Editing an antibody Fv against a Treponema HTH deoR-type domain-containing protein

The starting design was an antibody Fv modelled against an HTH deoR-type domain-containing protein from Treponema, whose sequence here may cover just one domain. Every structure and binding change below came from a model's prediction, and none was measured. Residues are numbered sequentially along each chain, without an antibody numbering scheme.

Target sequence: MKKLNAQERVFEIIELLYAHQVSGLNNKELATLLKTTEANVCRDMAVFERYGYVARNSQYRWRLSPKFGGIAGHIMRAFQQAKLEIAREEAEYASAMQ

Starting design: VH: EVQLVESGGNLVQPGGSLRLSCEVSGFTLGQAAMSWVRQAPGQGLEWLSIIRPFGRTYYAESVKDRFTISRPDSKNTLYLQMNSLRAEDTGTYFCARVDLLLRYAMAVWGQGTTVTVSS VL: DIQMTQSPSSLSASVGDRVTITCQASQDIDDDLNWYQQKPGKAPKLLIYGATNLHTGVSSKFSGSGSGTHFTLTISSLQPEDIATYYCQQNDDYPWSFGGGTKVEIK

Co-folded model of the target and the binder:
């Protein structure tokens, strides 16, 4: 894996944590896999944690936060609500056509 | 124990299509990075494709737009759909598990399935 | 795209010889270089990953070295069971690529 800039590391960290969601990864493992310093990983993970996108497991290793599930759920509910509103609007036009 | 078993290799005519399967056991495929590699008779190894944990895919130029790697969530099987087959696609096709903790090395291999493309 | 050039393409050595196989990348690939062994009629087997790391269960007679563009695989004492074709492979950037292989035989 070629060296990543800080923005690219964000996306690779998400993929690595997804692939190890049960066991998690620590900063040393992440630094090795990302070909960067533990200092960089520490800064990266501090930002992830501050925004609520990662959490530690019971062994104090990083994993993706349940916030990812919440975001997906909200998006799906928003589409369902949009479908219902479109159907309601169509019914209003159909009623006016009588 | 992790095992990979390829199947679906056959004799096909040029321009034909074939789907290879790689059945996995000993792990759940859905988060695994997986790769296909082929070897023409008497020739070296040629990397063909990878599917990454989030489902991003990459291909060798020689097969891009003709081959599709996939792993449907409902199955524990990796596929390689091969379209517009050519004589140069003849060879043994291996699936391999890519191990992220081994720096993305291809750590576990199947024994291969043979594809012959001839008129 | 990254081309991998292996040398020699074949070699013949005596039992007990130290064998060195080289691999050169067309651009800097850091240490993103793996070595595989393939015996006739068999699937490839991972030997070395990340240029220097011996994979679990692989004999310590194998060692890897190098970084950047020049890499070597060394077999410290060649034995009949080491008759195989050896491949380097870069996984620094897509598409991944193998070297042409080095066929090792015993005199």
């Amino acid at each position: 894996m070629k060296k990543l800039n800080a923005q690219e590391r964000v996306f690779e960290i998400i993929e690595l944590l997804y692939a190890h969601q049960v066991s998690g990864l620590n900063n040393k493992e992440l630094a090795t896999l990302l070909k960067t310093t533990e200092a960089n990983v520490c800064r990266d993970m501090a930002v992830f944690e501050r925004y609520g996108y990662v959490a530690r497991n019971s062994q104090y290793r990083w994993r993706l936060s349940p916030k990812f599930g919440g975001i997906a759920g909200h998006i799906m509910r928003a589409f369902q609500q949009a479908k219902l509103e479109i159907a309601r609007e169509e019914a209003e036009y159909a009623s006016a056509m009588q | 124990e992790v095992q990979l078993v390829e199947s679906g290799g056959n004799l096909v005519q040029p321009g034909g299509s074939l789907r290879l399967s790689c059945e996995v056991s000993g792990f759940t495929l859905g988060q695994a990075a997986m790769s296909w590699v082929r070897q023409a008779p008497g020739q070296g190894l040629e990397w063909l494709s990878i599917i990454r944990p989030f489902g991003r895919t990459y291909y060798a130029e020689s097969v891009k737009d003709r081959f599709t790697i996939s792993r449907p969530d409902s199955k524990n099987t990796l596929y390689l759909q091969m379209n517009s087959l050519r004589a140069e696609d003849t060879g043994t096709y291996f699936c391999a598990r890519v191990d992220l903790l081994l720096r993305y090395a291809m750590a576990v291999w199947g024994q291969g399935t043979t594809v012959t493309v001839s008129s | 795209d990254i081309q991998m050039t292996q040398s020699p393409s074949s070699l013949s050595a005596s039992v007990g010889d130290r064998v060195t196989i080289t691999c050169q990348a067309s651009q800097d690939i850091d240490d993103d270089l793996n070595w595989y062994q393939q015996k006739p009629g068999k699937a490839p087997k991972l030997l070395i990953y990340g240029a220097t790391n011996l994979h679990t269960g692989v004999s310590s007679k194998f060692s890897g070295s190098g970084s950047g563009t020049h890499f070597t695989l060394t077999i410290s004492s060649l034995q009949p069971e080491d008759i195989a074709t050896y491949y380097c492979q870069q996984n620094d950037d897509y598409p991944w690529s193998f070297g042409g292989g080095t066929k090792v035989e015993i005199k």

The heavy chain lay along the target helix running through E12, E15 and Y18. Heavy-chain R52 formed salt bridges with target E12 and E15, R56 formed another with E15, and Q31, P53 and F54 gathered around target Y18. In CDR-H3, L100 and L101 covered target L16, H20 and L33, while Y104 touched target M1 and hydrogen-bonded to E12. The light chain held the target's N-terminus through CDR-L3 and met target K35 with three aspartates, D30, D31 and D32. Each mutant was made from and compared with the best design so far, called the reference.

The first mutant combined heavy-chain R52S and Y104L and was predicted to be strongly deleterious. It gave no reliable pose, so its contacts could not be read. Serine cannot reproduce the arginine's salt bridges to target E12 and E15, and leucine lacks the tyrosine's hydroxyl for bonding to E12. Removing both partners of E12 may have been costly, but the two edits could not be separated.

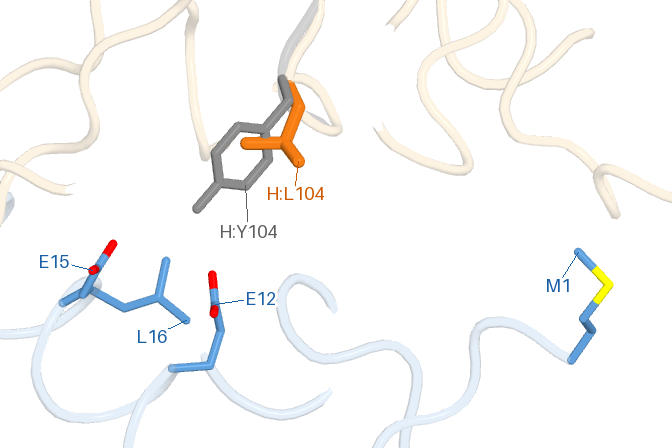
Heavy-chain Y104L is shown with the old side chain in gray, the new one in orange, and target M1, E12, E15 and L16 in blue. Dashes in these pictures mark polar contacts in a single prediction; the description keeps to bonds found in a majority of the models.

Heavy-chain F54L, in CDR-H2, was predicted to be beneficial. The phenylalanine had rested against target I14, E15 and Y18. Leucine kept the packing on E15 and Y18 and added a backbone hydrogen bond to E15. A smaller side chain that was still hydrophobic may have let the loop settle closer to the helix. This mutant became the reference.

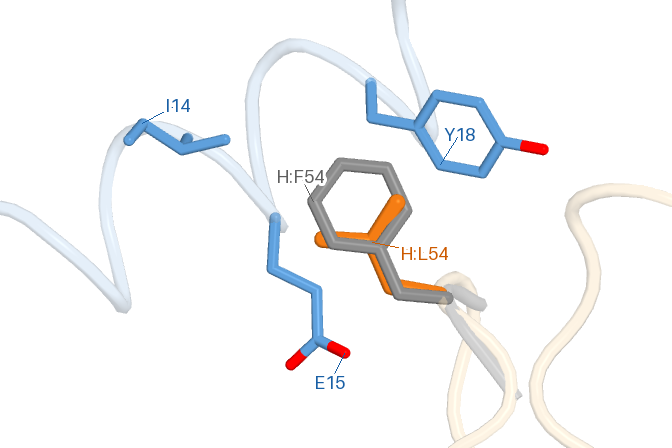
Heavy-chain F54L is shown with target I14, E15 and Y18.

For heavy-chain L100H in CDR-H3, the predicted effect was neutral. Leucine had touched target L16 and H20, whereas histidine touched only L16. Heavy-chain L54 also lost its bond to target E15, and L101 lost contact with target L33. These losses carried no evident cost, and the reference was unchanged.

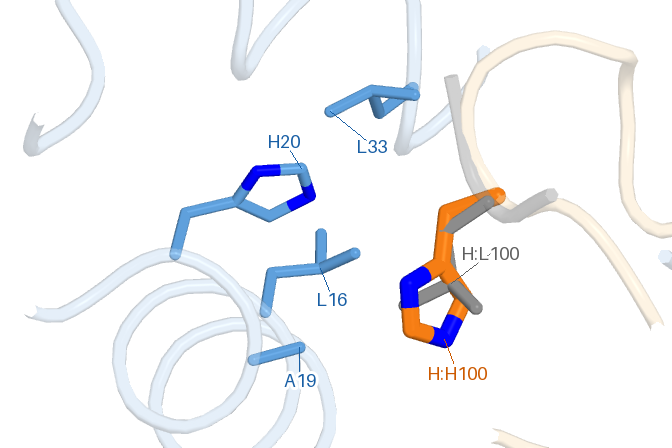
Heavy-chain L100H is shown with target L16, A19, H20 and L33.

Pairing heavy-chain Q31L with light-chain D92W was predicted to be beneficial. In CDR-H1, leucine gave up the glutamine's hydrogen bond to the target Y18 backbone but packed against both Y18 and Q21. In CDR-L3, tryptophan kept the backbone-to-backbone bond with target K2 and added packing on M1 and K2. Light-chain D32 stopped packing on target M1, and heavy-chain L101 on target L33. Both edits replaced a polar side chain with more nonpolar surface, which may explain the gain, though neither could be credited alone. Both entered the reference.

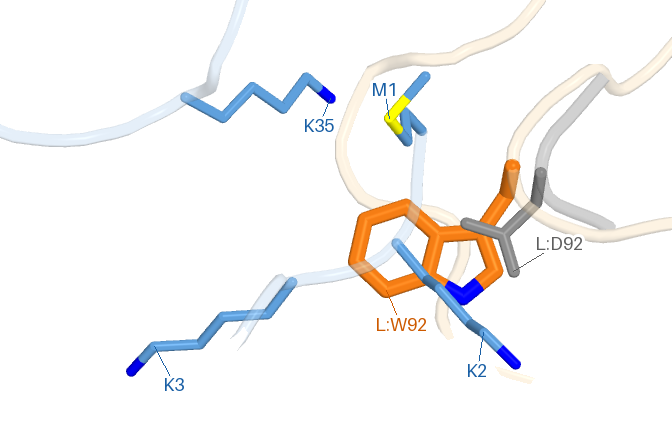
Light-chain D92W is shown with target M1, K2, K3 and K35.

Heavy-chain L54H and L100H together were predicted to be strongly deleterious. In the reference, L54 packed on target I14, E15 and Y18. Histidine there hydrogen-bonded to E15 and packed on it, but left I14 and Y18. Heavy-chain H100 again kept target L16 and lost H20. Since L100H alone had been neutral in an earlier reference, position 54 was the likelier cause, suggesting that a polar contact could not replace hydrophobic cover of the helix.

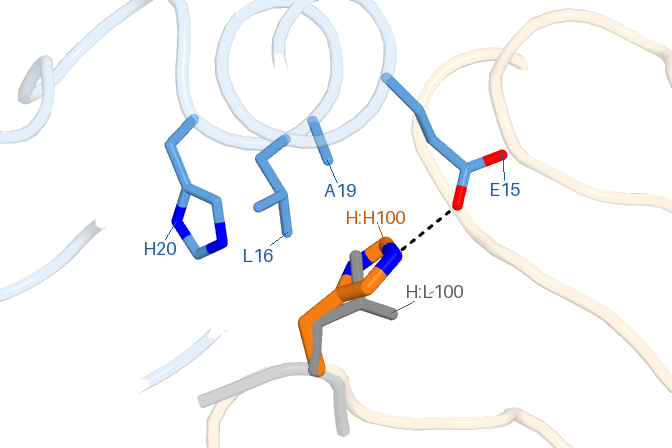
Heavy-chain L100H is shown with target E15, L16, A19 and H20.

Shortening a CDR-H3 side chain with heavy-chain L101V was predicted to be neutral. Valine packed on target H20 just as leucine had, so this contact apparently did not need the extra carbon. The reference kept leucine.

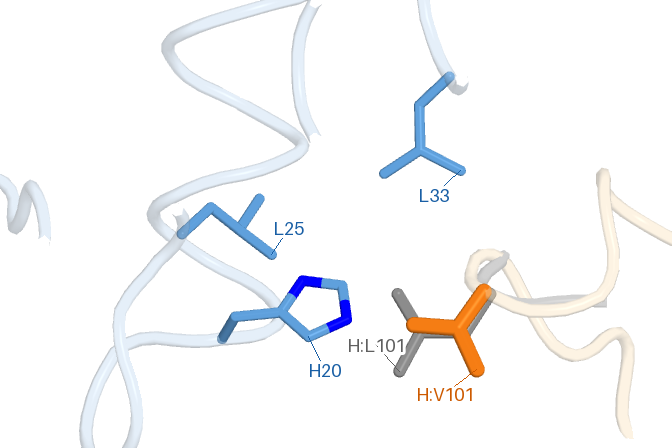
Heavy-chain L101V is shown with target H20, L25 and L33.

The next mutant carried heavy-chain L100Y, L101M and R103L, a combination predicted to be beneficial. Y100 retained the packing on target L16 and H20 and added a hydrogen bond to E15. The longer, flexible M101 reached beyond target H20 to L25 and E29. L103 only grazed target T32 and L33, but it removed a positive charge that had sat near target K35. Heavy-chain Y104 also traded its bond to target E12 for one to the L33 backbone, and packed on L33. Wider packing, the new bonds and relief of repulsion could each have helped. All three edits were carried into the reference.

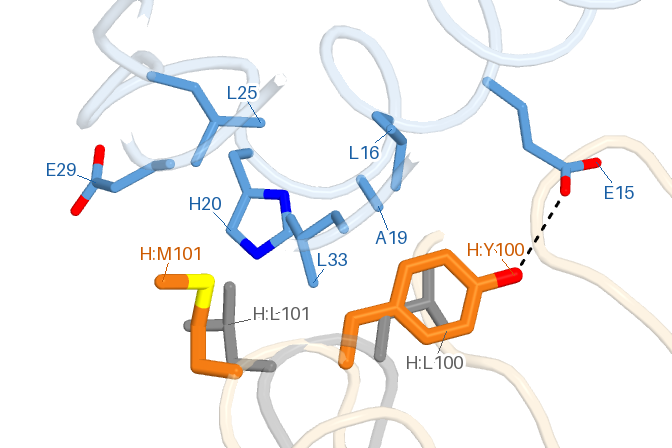
Heavy-chain L100Y and L101M are shown with target E15, L16, A19, H20, L25, E29 and L33.

A mutant with heavy-chain P53I and Y100L plus light-chain D30G was predicted to be strongly deleterious. Isoleucine kept the proline's contacts with target E15 and Y18 but lost A19. Leucine at 100 lost the bond to target E15 and the packing on H20, and glycine removed a salt bridge to target K35. The heavy-chain backbone bonds from G30 to target Y18 and from L54 to target E15 also disappeared. With losses at all three sites, no single edit could be blamed.

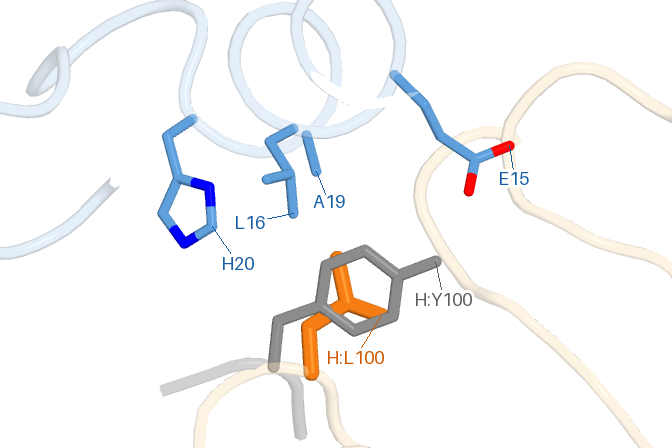
Heavy-chain Y100L is shown with target E15, L16, A19 and H20.

The prediction for heavy-chain P53L with L54A was strongly deleterious. L53 still packed on target E15, Y18 and A19 and made a backbone bond to E15, but A54 had no lasting contact with the target. Heavy-chain G30 lost its bond to target Y18, and L31 left target Q21. Alanine was probably too short to cover the helix, and replacing the proline may also have disturbed the loop.

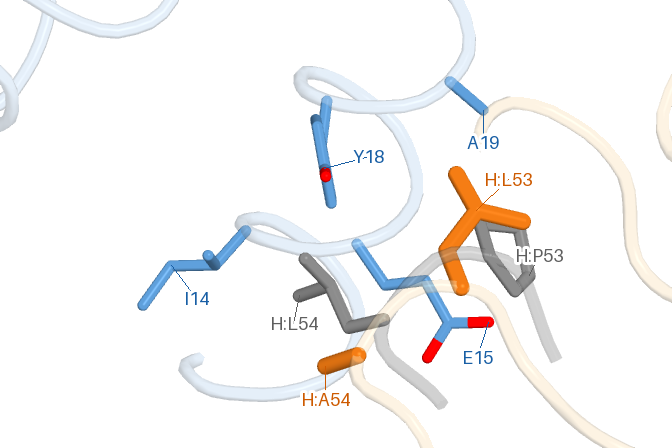
Heavy-chain P53L and L54A are shown with target I14, E15, Y18 and A19.

Heavy-chain Y104M combined with light-chain D30Q was predicted to be deleterious. The tyrosine had spanned target M1 and L33 and bonded to the L33 backbone, while methionine made no consistent contact. Glutamine only brushed target K35, where aspartate had formed a salt bridge. Heavy-chain Y100 also lost its bond to target E15, and light-chain W92 its packing on target K35. The missing ring, the missing charge or both could account for the result.

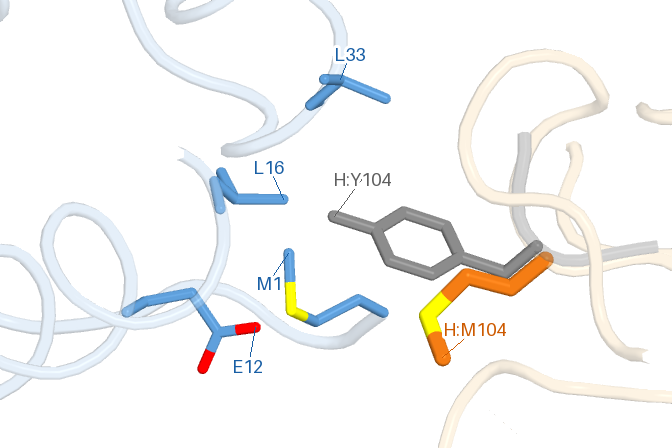
Heavy-chain Y104M is shown with target M1, E12, L16 and L33.

Together, heavy-chain P53L and Y100L were predicted to be strongly deleterious. L53 packed on target Y18 and A19 but no longer on E15. L100 made only faint contact with target L16, A19 and L33, and could not supply the tyrosine's bond to E15. Heavy-chain L54 lost its bond to E15 too, so that glutamate was deprived of several partners at once. Leucine at 100 had served in earlier references, which hinted that position 53 contributed to the drop.

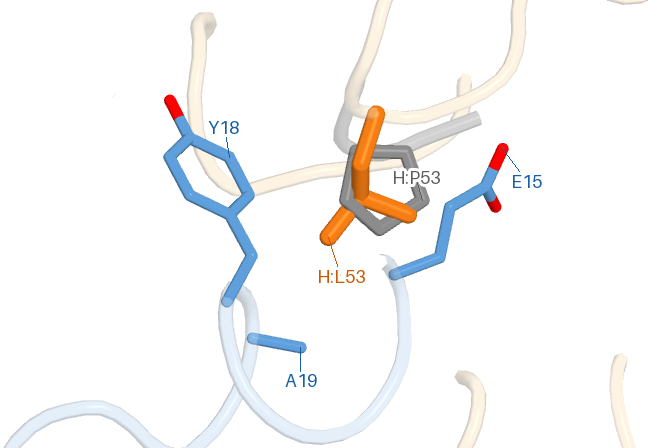
Heavy-chain P53L is shown with target E15, Y18 and A19.

In CDR-H1, heavy-chain G30Y was predicted to be neutral. Glycine and tyrosine made the same backbone hydrogen bond to target Y18, and the added ring found nothing to pack against on the target. The reference kept glycine.

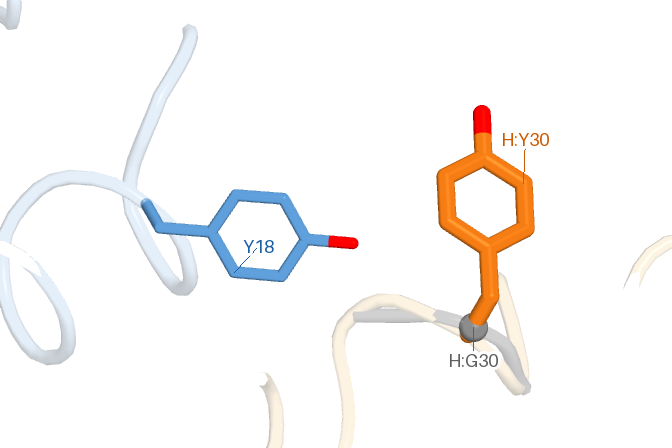
Heavy-chain G30Y is shown with target Y18.

Heavy-chain L31F had a neutral predicted effect. Phenylalanine stayed on target Y18 and lost the leucine's contact with Q21, suggesting that Y18 was the more important partner and accepted either hydrophobic side chain. Leucine remained in the reference.

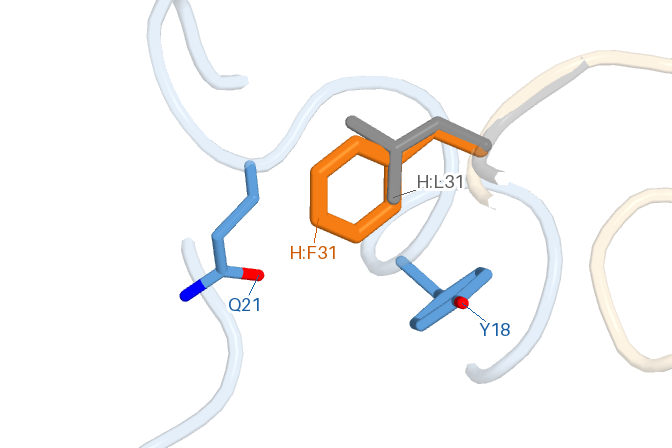
Heavy-chain L31F is shown with target Y18 and Q21.

On its own, heavy-chain P53F was predicted to be strongly deleterious. Phenylalanine touched target Y18 and A19 but lost E15. The effects spread, with heavy-chain L54 and Y100 both losing their bonds to target E15 and Y100 leaving target L16. This single edit showed that position 53 was sensitive in its own right. Proline is compact and restrains the backbone, so it plausibly held CDR-H2 in a close fit that isoleucine, leucine and phenylalanine could not match.

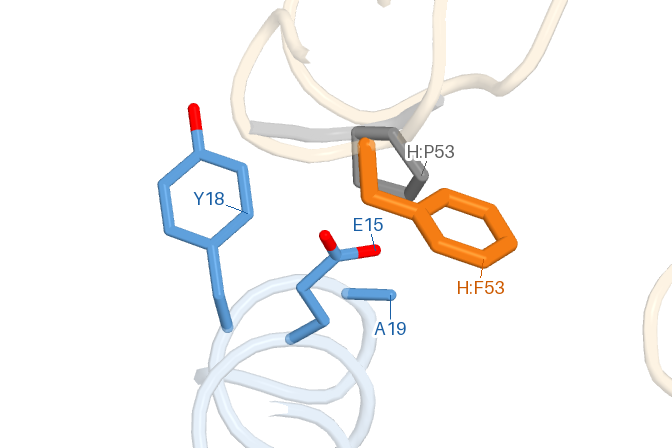
Heavy-chain P53F is shown with target E15, Y18 and A19.

Combining heavy-chain M101W with light-chain D30Y and D93S was predicted to be deleterious. Tryptophan hydrogen-bonded to target H20 and packed on L25, E29 and L33, but neighbouring heavy-chain Y100 left H20, and G30 and L54 lost their backbone bonds to the target. On the light chain, Y30 held no contact and S93 scarcely reached target K2, so the salt bridges from these positions to K35 and K2 were gone. Either the lost charges or crowding by the tryptophan may have outweighed its new contacts.

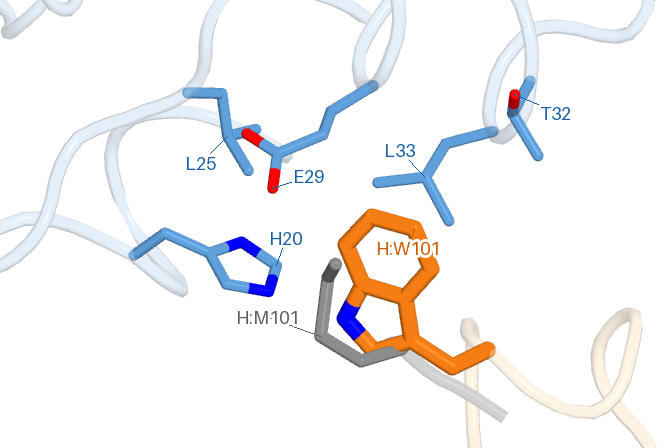
Heavy-chain M101W is shown with target H20, L25, E29, T32 and L33.

Heavy-chain Y100R and L103P with light-chain W92Y gave a mutant predicted to be deleterious. Despite its charge, R100 formed no salt bridge with target E15. It packed only on A19, giving up the tyrosine's contacts with E15, L16 and H20. P103 lost the leucine's slight contact, and heavy-chain M101 shifted from target H20 and E29 to L33. Light-chain Y92 preserved the interactions with target M1 and K2 but missed K35. The larger contact losses lay in CDR-H3, although the edits were not isolated.

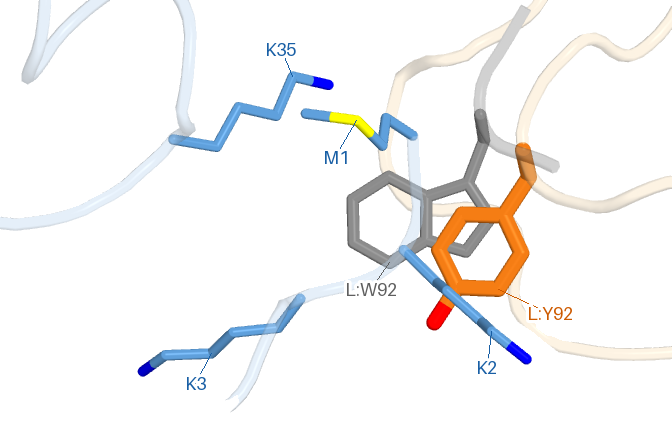
Light-chain W92Y is shown with target M1, K2, K3 and K35.

Heavy-chain Y104E together with light-chain D32S and W92Q was predicted to be strongly deleterious. E104 hardly touched target M1 and lost L33. S32 kept the bond to the target M1 backbone but reduced the salt bridge with K35 to a hydrogen bond, and light-chain D30 lost its bridge too. Q92 held target K2 but left M1 and K35. Salt bridges gained between heavy-chain R56 and target E12 and E15 did not compensate. Stripping both aromatic rings from around target M1 while weakening the charge pairing at K35 was a plausible cause.

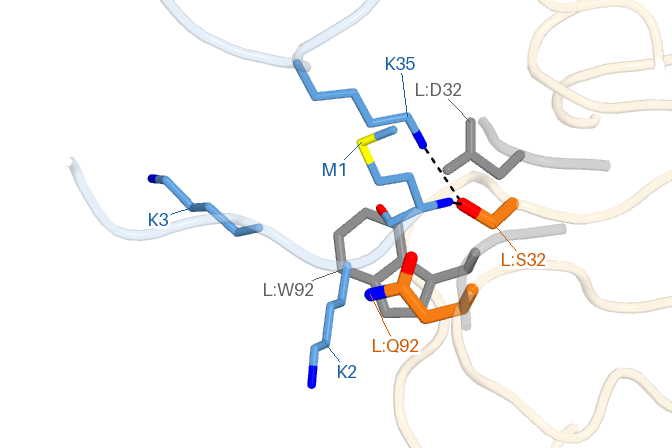
Light-chain W92Q and D32S are shown with target M1, K2, K3 and K35.

The best design overall was the reference established by the seventh mutant. It carried heavy-chain Q31L, F54L, L100Y, L101M and R103L and light-chain D92W. Its modelled interface was confident, and it was predicted to bind far better than the starting design.

Final design: VH: EVQLVESGGNLVQPGGSLRLSCEVSGFTLGLAAMSWVRQAPGQGLEWLSIIRPLGRTYYAESVKDRFTISRPDSKNTLYLQMNSLRAEDTGTYFCARVDYMLLYAMAVWGQGTTVTVSS VL: DIQMTQSPSSLSASVGDRVTITCQASQDIDDDLNWYQQKPGKAPKLLIYGATNLHTGVSSKFSGSGSGTHFTLTISSLQPEDIATYYCQQNWDYPWSFGGGTKVEIK

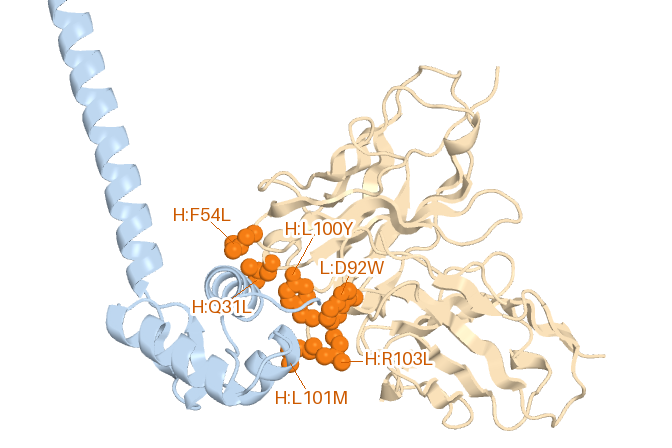
The whole final complex is shown with the target in pale blue, the binder in pale orange and the side chains that differ from the start as orange spheres.

Against this target, the predictions favored a close fit along the helix carrying E15 and Y18. That meant proline at heavy-chain 53, leucine at 54 and a hydrophobic residue at 31, with R52 pairing with target E12 and E15. In CDR-H3 they favored a set comprising Y100 for target E15, L16 and H20, M101 reaching target L25 and E29, an uncharged residue at 103, and Y104 spanning target M1 and L33. On the light chain they favored W92 against target M1 and K2, with aspartates at 30, 31 and 32 facing target K35 and at 93 facing K2. Extra bulk at heavy-chain 30 or 31 brought no predicted gain. The clearest change to avoid was replacing heavy-chain P53. On evidence from combined edits only, the predictions also disfavored a polar or very small residue at heavy-chain 54, losing heavy-chain R52, Y100 or Y104, and removing the light-chain aspartates that met the target's lysines.